# Fitting a nanobody to a tetratricopeptide repeat protein

How does a binder cover a greasy patch without stranding the charges around it? That is the problem posed by this site on a tetratricopeptide repeat protein from Actinomycetes. Its helices and loops present tryptophans and leucines, which favor burial, beside glutamates, arginines and lysine, which are costly to take out of water unless they find a partner.

The target: MFNPDVISSLALDWTGDPYGRFRWAEGLFAQKKYREAARELQALIAEVSDDLDVRHGLLDARLLLARAQYHAAHLTRAEETCRQILADHPTEAYAALLLGRSLERQSRRDEAALVMARARALGAEV

The starting nanobody: QVQLQESGGGLVQAGGSLRLSCAASGGTFSFERMGWFRQAPGKEREFVAASWWDGSVTYYADSVRGRFTISRDNAKNTVYLEMNSLKPEDTAVYYCAAALYVTISPGGEKLKVFWGQGTQVTVSS

Modelled complex:
């Protein structure tokens, strides 16, 4: 979940408030500039505390980062990002699905199967 | 040495239009983005609009969306802000900004921002 109040407590980037940085990254992603979007999102997320409340307010940014990393073929990073999301949001079906897809593209079929079962249990269409 | 120079500011009546220009000079540039910020008296500088280097992605502050249009001329290293339907609350010093990522440590990048000196826009009732 993207929480503007949590994002607005961050040091401002030049594109405006932290929500503006997220919207900017969404624009890059929509134009298939996946590596560029991931770089912006990594910078945004890296400026936040590891405080649990702050991490929860960044769900949408973390999901978009994982998607951008996946499409940029940065598969181990996408896997890492998805696992971090699931640690904070155990029922986030999309993160489980994307983790499974990342493992499949890495030819880690047994691990992917376990995660895909988790994604289906959470309601994702596999 | 990078220099950004704004022009096009001035006094205009509410409902009017202005076009700001910002030319970059003083070196070879690989800016990833250029944009505009503004600062009204007694307020903090706020974001107005930004354009990716190739113009494919733009973003506007909610307060100006639909009224302002950012554009670029890469051949001239110039960014423009067309301001329409101006309101008194648009009165501010408008600053051009340009940015690129620089590497500051292994695995770390920081956005480095260059600023112009500003141009005054005054919108009267």
């Amino acid at each position: 979940m993207f929480n503007p109040d949590v994002i607005s407590s961050l040091a401002l980037d030049w594109t405006g408030d932290p929500y503006g940085r997220f919207r900017w990254a969404e624009g890059l992603f929509a134009q298939k500039k996946y590596r560029e979007a991931a770089r912006e999102l990594q910078a945004l997320i890296a400026e936040v505390s590891d405080d649990l409340d702050v991490r929860h307010g960044l769900l949408d940014a973390r999901l978009l980062l994982a998607r951008a990393q996946y499409h940029a073929a940065h598969l181990t990073r996408a896997e890492e990002t998805c696992r971090q999301i699931l640690a904070d949001h155990p029922t986030e079906a999309y993160a489980a699905l994307l983790l499974g897809r990342s493992l499949e593209r890495q030819s880690r079929r047994d691990e992917a199967a376990l995660v895909m079962a988790r994604a289906r249990a959470l309601g994702a269409e596999v | 040495q990078v220099q950004l120079q704004e022009s096009g500011g001035g006094l205009v009546q509410a409902g009017g239009s202005l076009r700001l220009s910002c030319a970059a000079s003083g070196g070879t540039f690989s800016f990833e983005r250029m944009g505009w910020f503004r600062q009204a008296p007694g307020k903090e500088r706020e974001f107005v609009a930004a354009s990716w280097w190739d113009g494919s992605v733009t973003y506007y502050a909610d307060s100006v969306r639909g009224r302002f249009t950012i554009s670029r001329d890469n051949a001239k290293n110039t960014v423009y802000l067309e301001m329409n339907s101006l309101k008194p609350e648009d009165t501010a010093v408008y600053y051009c900004a340009a940015a690129l990522y620089v590497t500051i440590s292994p695995g770390g990048e920081k956005l480095k921002v260059f600023w112009g000196q500003g141009t005054q826009v005054t919108v009267s009732s």

All structures and binding effects here are computed, and however reasonable they look, none has been measured. Residues are numbered sequentially along each chain, without an antibody scheme.

In the starting model, the binder surrounds target W14 with R33 from CDR1, A50 from CDR2, A97, A99 and V113 from CDR3, and framework residues F37 and F47. CDR2 also covers target W24 and L28, while binder E32, R33 and D54 form salt bridges with target R39, E40 and K33, respectively. Each mutant is built from and compared with the parent, the best design so far.

1. R33Y+S51Y makes predicted affinity fall sharply. In the parent, binder R33 lies against target W14 and W24 while pairing with E40, and binder S51 only grazes W24. The mutant has no reliable bound pose. Losing the salt bridge is a plausible cause, but the extra bulk at position 51 could also contribute.

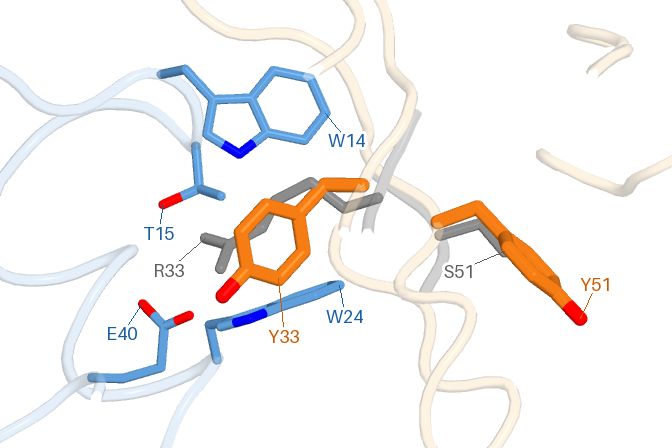
R33Y+S51Y overlaid near target W14, T15, W24 and E40, with old side chains gray, new ones orange and target residues blue. The close-ups each come from a single predicted structure, whose polar contacts are dashed; a bond that most other predictions lack is treated as absent in the text.

2. With Y59M+Y101F, predicted affinity rises sharply. In CDR2, Y59 touches target G20, R23 and W24, whereas M59 rests on W24 and G27. In CDR3, F101 gives up the tyrosine's hydrogen bond to target E40, still packs against R39 and E40, and reaches A43. The pose shifts, bringing binder F37 onto target D13 and T15 and binder F47 onto target L12, while binder W52 and V57 shed some contacts. Less polar side chains may let the surfaces settle together better, though neither mutation can be credited alone. This mutant becomes the parent.

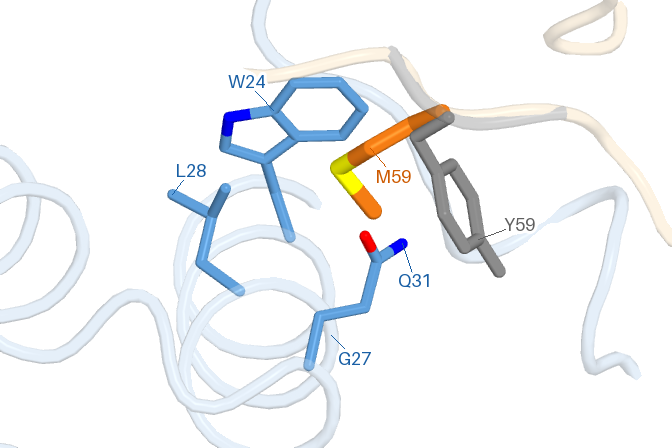
Y59M overlaid beside target W24, G27, L28 and Q31.

3. V57T leaves predicted affinity about where it was. Valine and threonine are similar in shape, and at this CDR2 position both lean on target K33. The new hydroxyl brings no evident gain, so the parent keeps its valine.

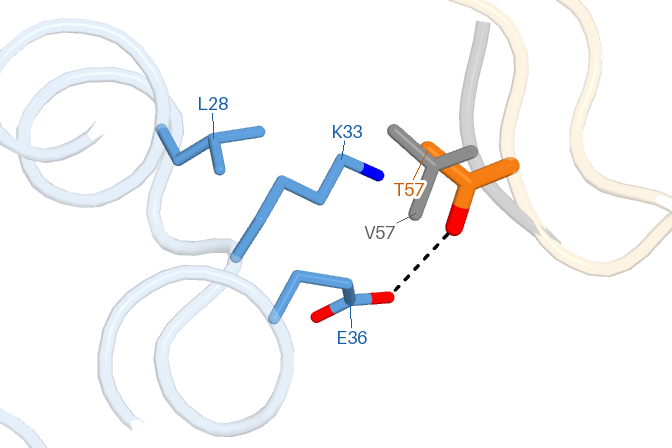
V57T with target L28, K33 and E36.

4. R33L+A97I brings a steep fall in predicted affinity. Binder R33 and A97 both touch target W14 in the parent, but their replacements meet target L114 in a different pose altogether. Leucine cannot pair with target E40, and isoleucine may crowd W14, so either change could disfavor the original site.

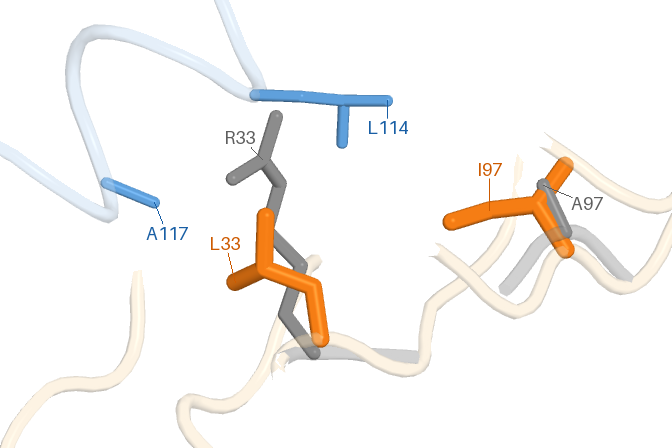
R33L+A97I overlaid near target L114 and A117.

5. For W52E+V102T+P106G, predicted affinity rises. In CDR2, W52 touches target W24 and L28, and the smaller E52 retains only L28. Binder positions 102 and 106, in CDR3, make no lasting target contact before or after. Binder E32 is no longer close to target E40, which may relieve repulsion, but the contacts do not clearly explain the gain or single out a mutation. All three are carried forward.

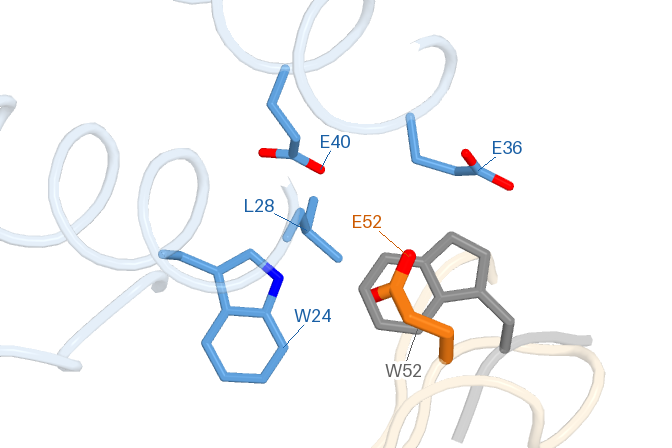
W52E with target W24, L28, E36 and E40.

6. V57T is tried on this new parent, and predicted affinity rises. Binder V57 here touches target L28 and K33, while T57 keeps just K33. Nearby, binder D54 gains a salt bridge to that lysine, and binder T58 gains a backbone hydrogen bond with target Q31. The same mutation was neutral earlier, so its value appears to depend on its surroundings, perhaps the change at binder position 52. T57 joins the parent.

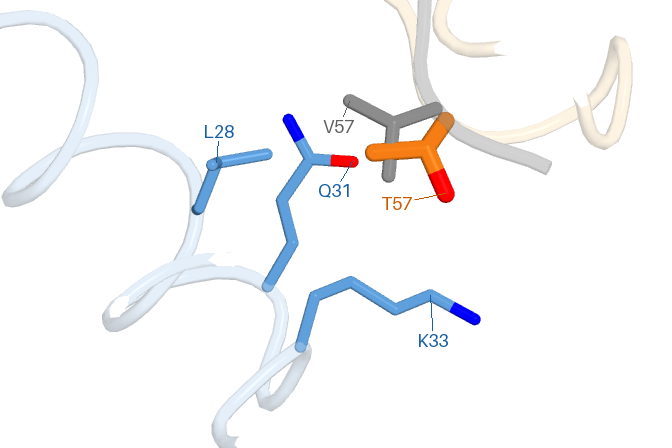
V57T with target L28, Q31 and K33.

7. With A50D+M59W+A97V, predicted affinity falls a long way, and no dependable pose emerges. In the parent, both alanines touch target W14, A50 also meets target W24, and M59 lies across target W24, G27 and L28. Every replacement is larger, and aspartate brings a charge up against aromatic rings. Crowding and charge burial are both reasonable suspects.

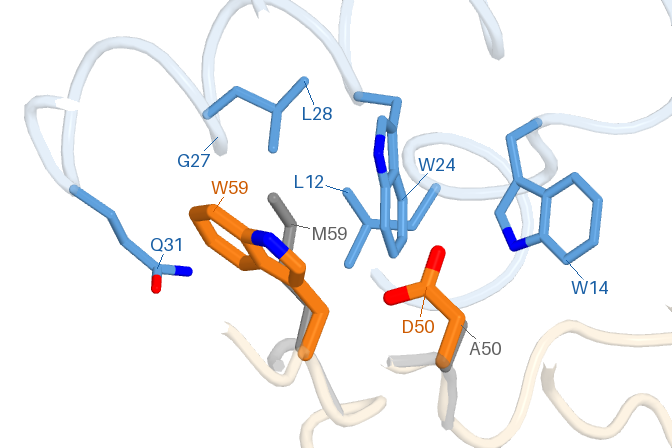
A50D+M59W overlaid among target L12, W14, W24, G27, L28 and Q31.

8. F101Y+L111V causes predicted affinity to fall. Binder Y101 regains the hydrogen bond to target E40 but loses phenylalanine's packing against E40 and A43. Further along CDR3, V111 preserves leucine's contact with target R21 and the backbone hydrogen bond with target E47. The visible changes suggest that packing is worth more than a hydroxyl at position 101, although the shorter valine may also cost something.

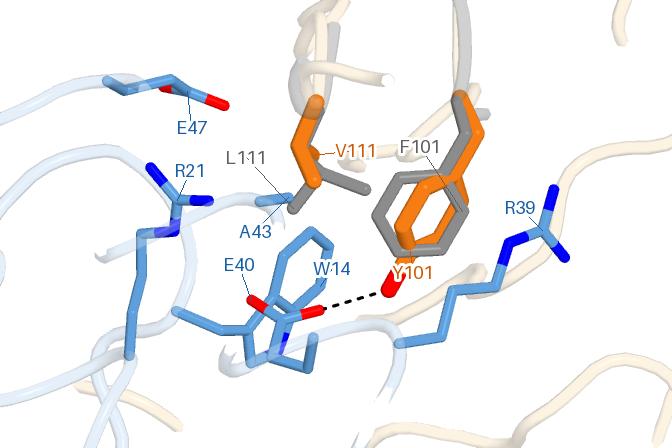
F101Y+L111V with target W14, R21, R39, E40, A43 and E47.

9. T57R sends predicted affinity sharply down. Binder T57 sits against target K33, but arginine touches target Q31 instead, and the backbone hydrogen bond between binder T58 and Q31 disappears. A long, positive side chain probably suits the space beside a lysine poorly and disturbs the neighboring backbone.

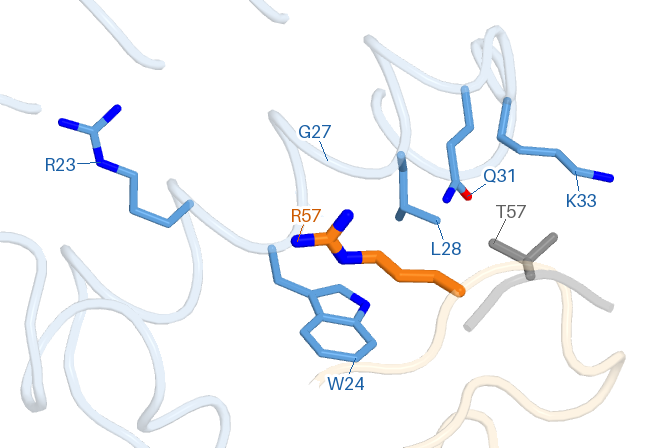
T57R with target R23, W24, G27, L28, Q31 and K33.

10. With R33I alone, predicted affinity falls steeply, and the binder cannot be placed with confidence. Arginine offers both a flat surface for target W14 and W24 and a positive charge for target E40. Isoleucine is shorter, branched and uncharged, so hydrophobicity by itself seems insufficient here.

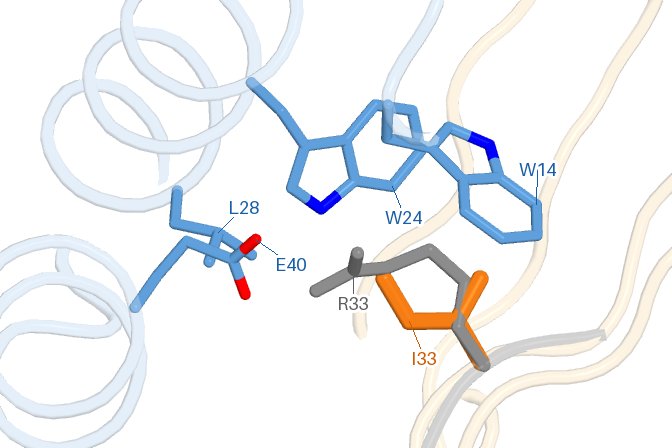
R33I overlaid near target W14, W24, L28 and E40.

11. After K110R, predicted affinity is essentially unchanged. Either side chain at this CDR3 position rests against target E47. Both are long and positive, and arginine's broader tip appears to add nothing, so K110 stays.

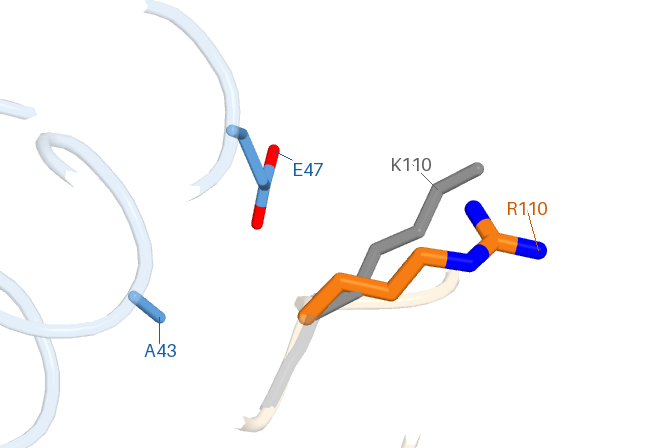
K110R with target A43 and E47.

12. T58G lowers predicted affinity. The backbone hydrogen bond between binder T58 and target Q31 gives way to a glancing contact. CDR2 also rearranges: binder T57 moves from target K33 to Q31, binder S56 hydrogen-bonds to K33, and binder D54 approaches the similarly charged target E36. Glycine's flexibility may loosen a backbone that threonine holds in a useful position.

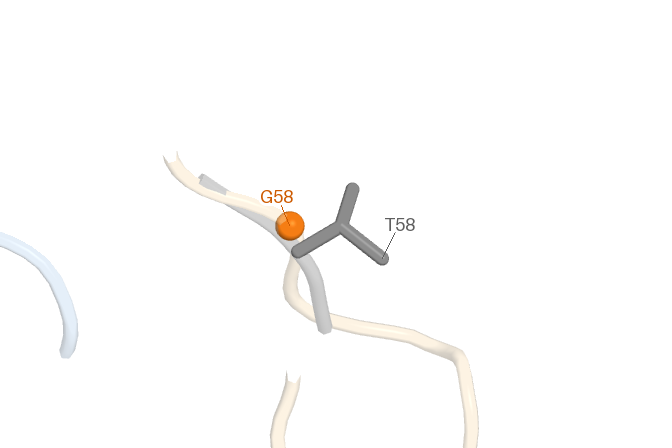
T58G, with no target residue near enough to be drawn.

13. E32Y+E52Y+T57V produces a large fall in predicted affinity, leaving no trustworthy pose. In the parent, binder E32 pairs with target R39, while binder E52 and T57 touch target L28 and K33. Tyrosine cannot keep that salt bridge, position 52 becomes bulky again, and valine reverses an earlier gain. Their separate effects cannot be told apart.

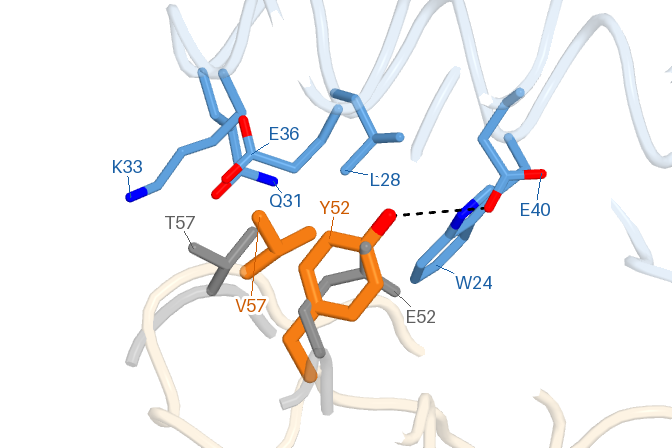
E52Y+T57V with target W24, L28, Q31, K33, E36 and E40.

14. T57V+M59Y+F101Y restores three starting residues, and predicted affinity falls sharply. Binder V57 touches target Q31 instead of K33. Binder Y59 trades target L28 for L12 and hydrogen-bonds to the backbone of target G27, while binder Y101 hydrogen-bonds to target E40 but leaves A43. The shifted pose also loses the T58 bond to target Q31, and binder F47 and L111 part from target W24 and R21. The added hydrogen bonds apparently fail to repay these losses.

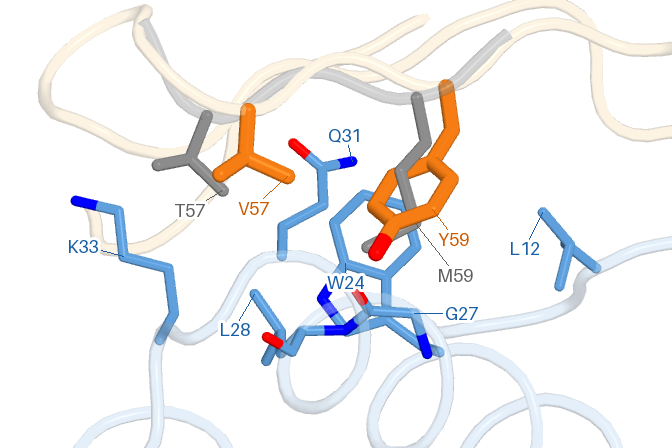
T57V+M59Y with target L12, W24, G27, L28, Q31 and K33.

15. With R33P, predicted affinity falls heavily and no convincing pose remains. Proline cannot reproduce arginine's reach across target W14 and W24 or its salt bridge with target E40, and it may also distort the CDR1 backbone.

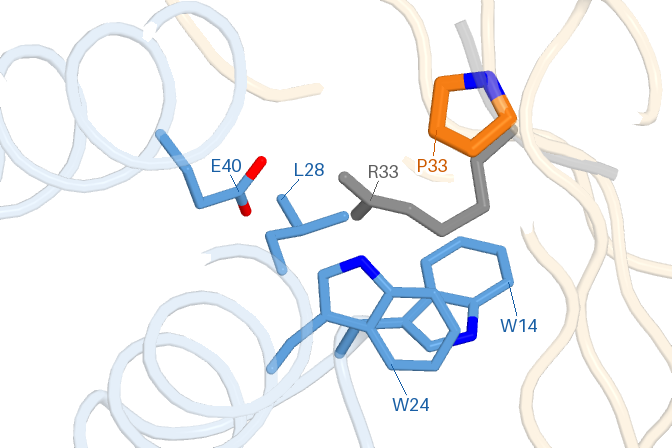
R33P overlaid near target W14, W24, L28 and E40.

The best design overall is mutant 6, which carries W52E+V57T+Y59M+Y101F+V102T+P106G. Its predicted affinity is far above that of the starting nanobody, and its interface is modelled with confidence.

Its sequence: QVQLQESGGGLVQAGGSLRLSCAASGGTFSFERMGWFRQAPGKEREFVAASEWDGSTTMYADSVRGRFTISRDNAKNTVYLEMNSLKPEDTAVYYCAAALFTTISGGGEKLKVFWGQGTQVTVSS

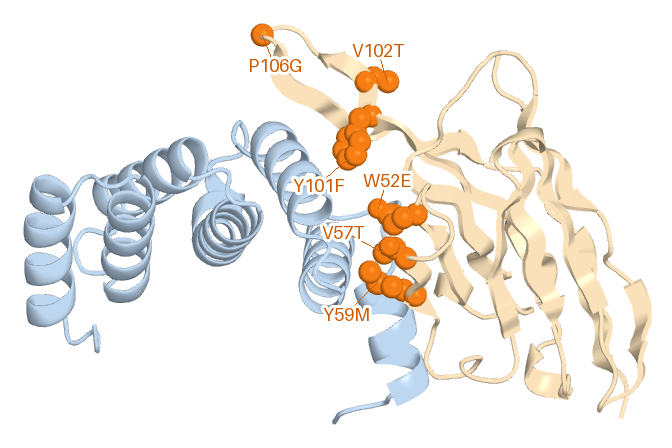
The final complex, with the target pale blue, the binder pale orange and side chains that differ from the start shown as orange spheres.

The predictions favor a binder that encloses target W14 and W24 while pairing with the charges around them. Binder R33 does both, and every mutant that replaces it fares far worse. Binder F37, F47 and V113 line the same patch, along with A50 and A97, which seem best kept small, though they are only changed alongside other residues. Methionine at binder position 59 and phenylalanine at 101 are favored together over tyrosines, even when those tyrosines make hydrogen bonds.

At the polar edge, the favored design has acidic residues at binder positions 32, 54 and 109 to meet target R39 and K33. It has threonines at 57 and 58, which appear to support the backbone bond with target Q31, and it accepts lysine or arginine at 110. The predictions argue against arginine at 57, glycine at 58, and probably extra bulk or negative charge pressed against the target's tryptophans.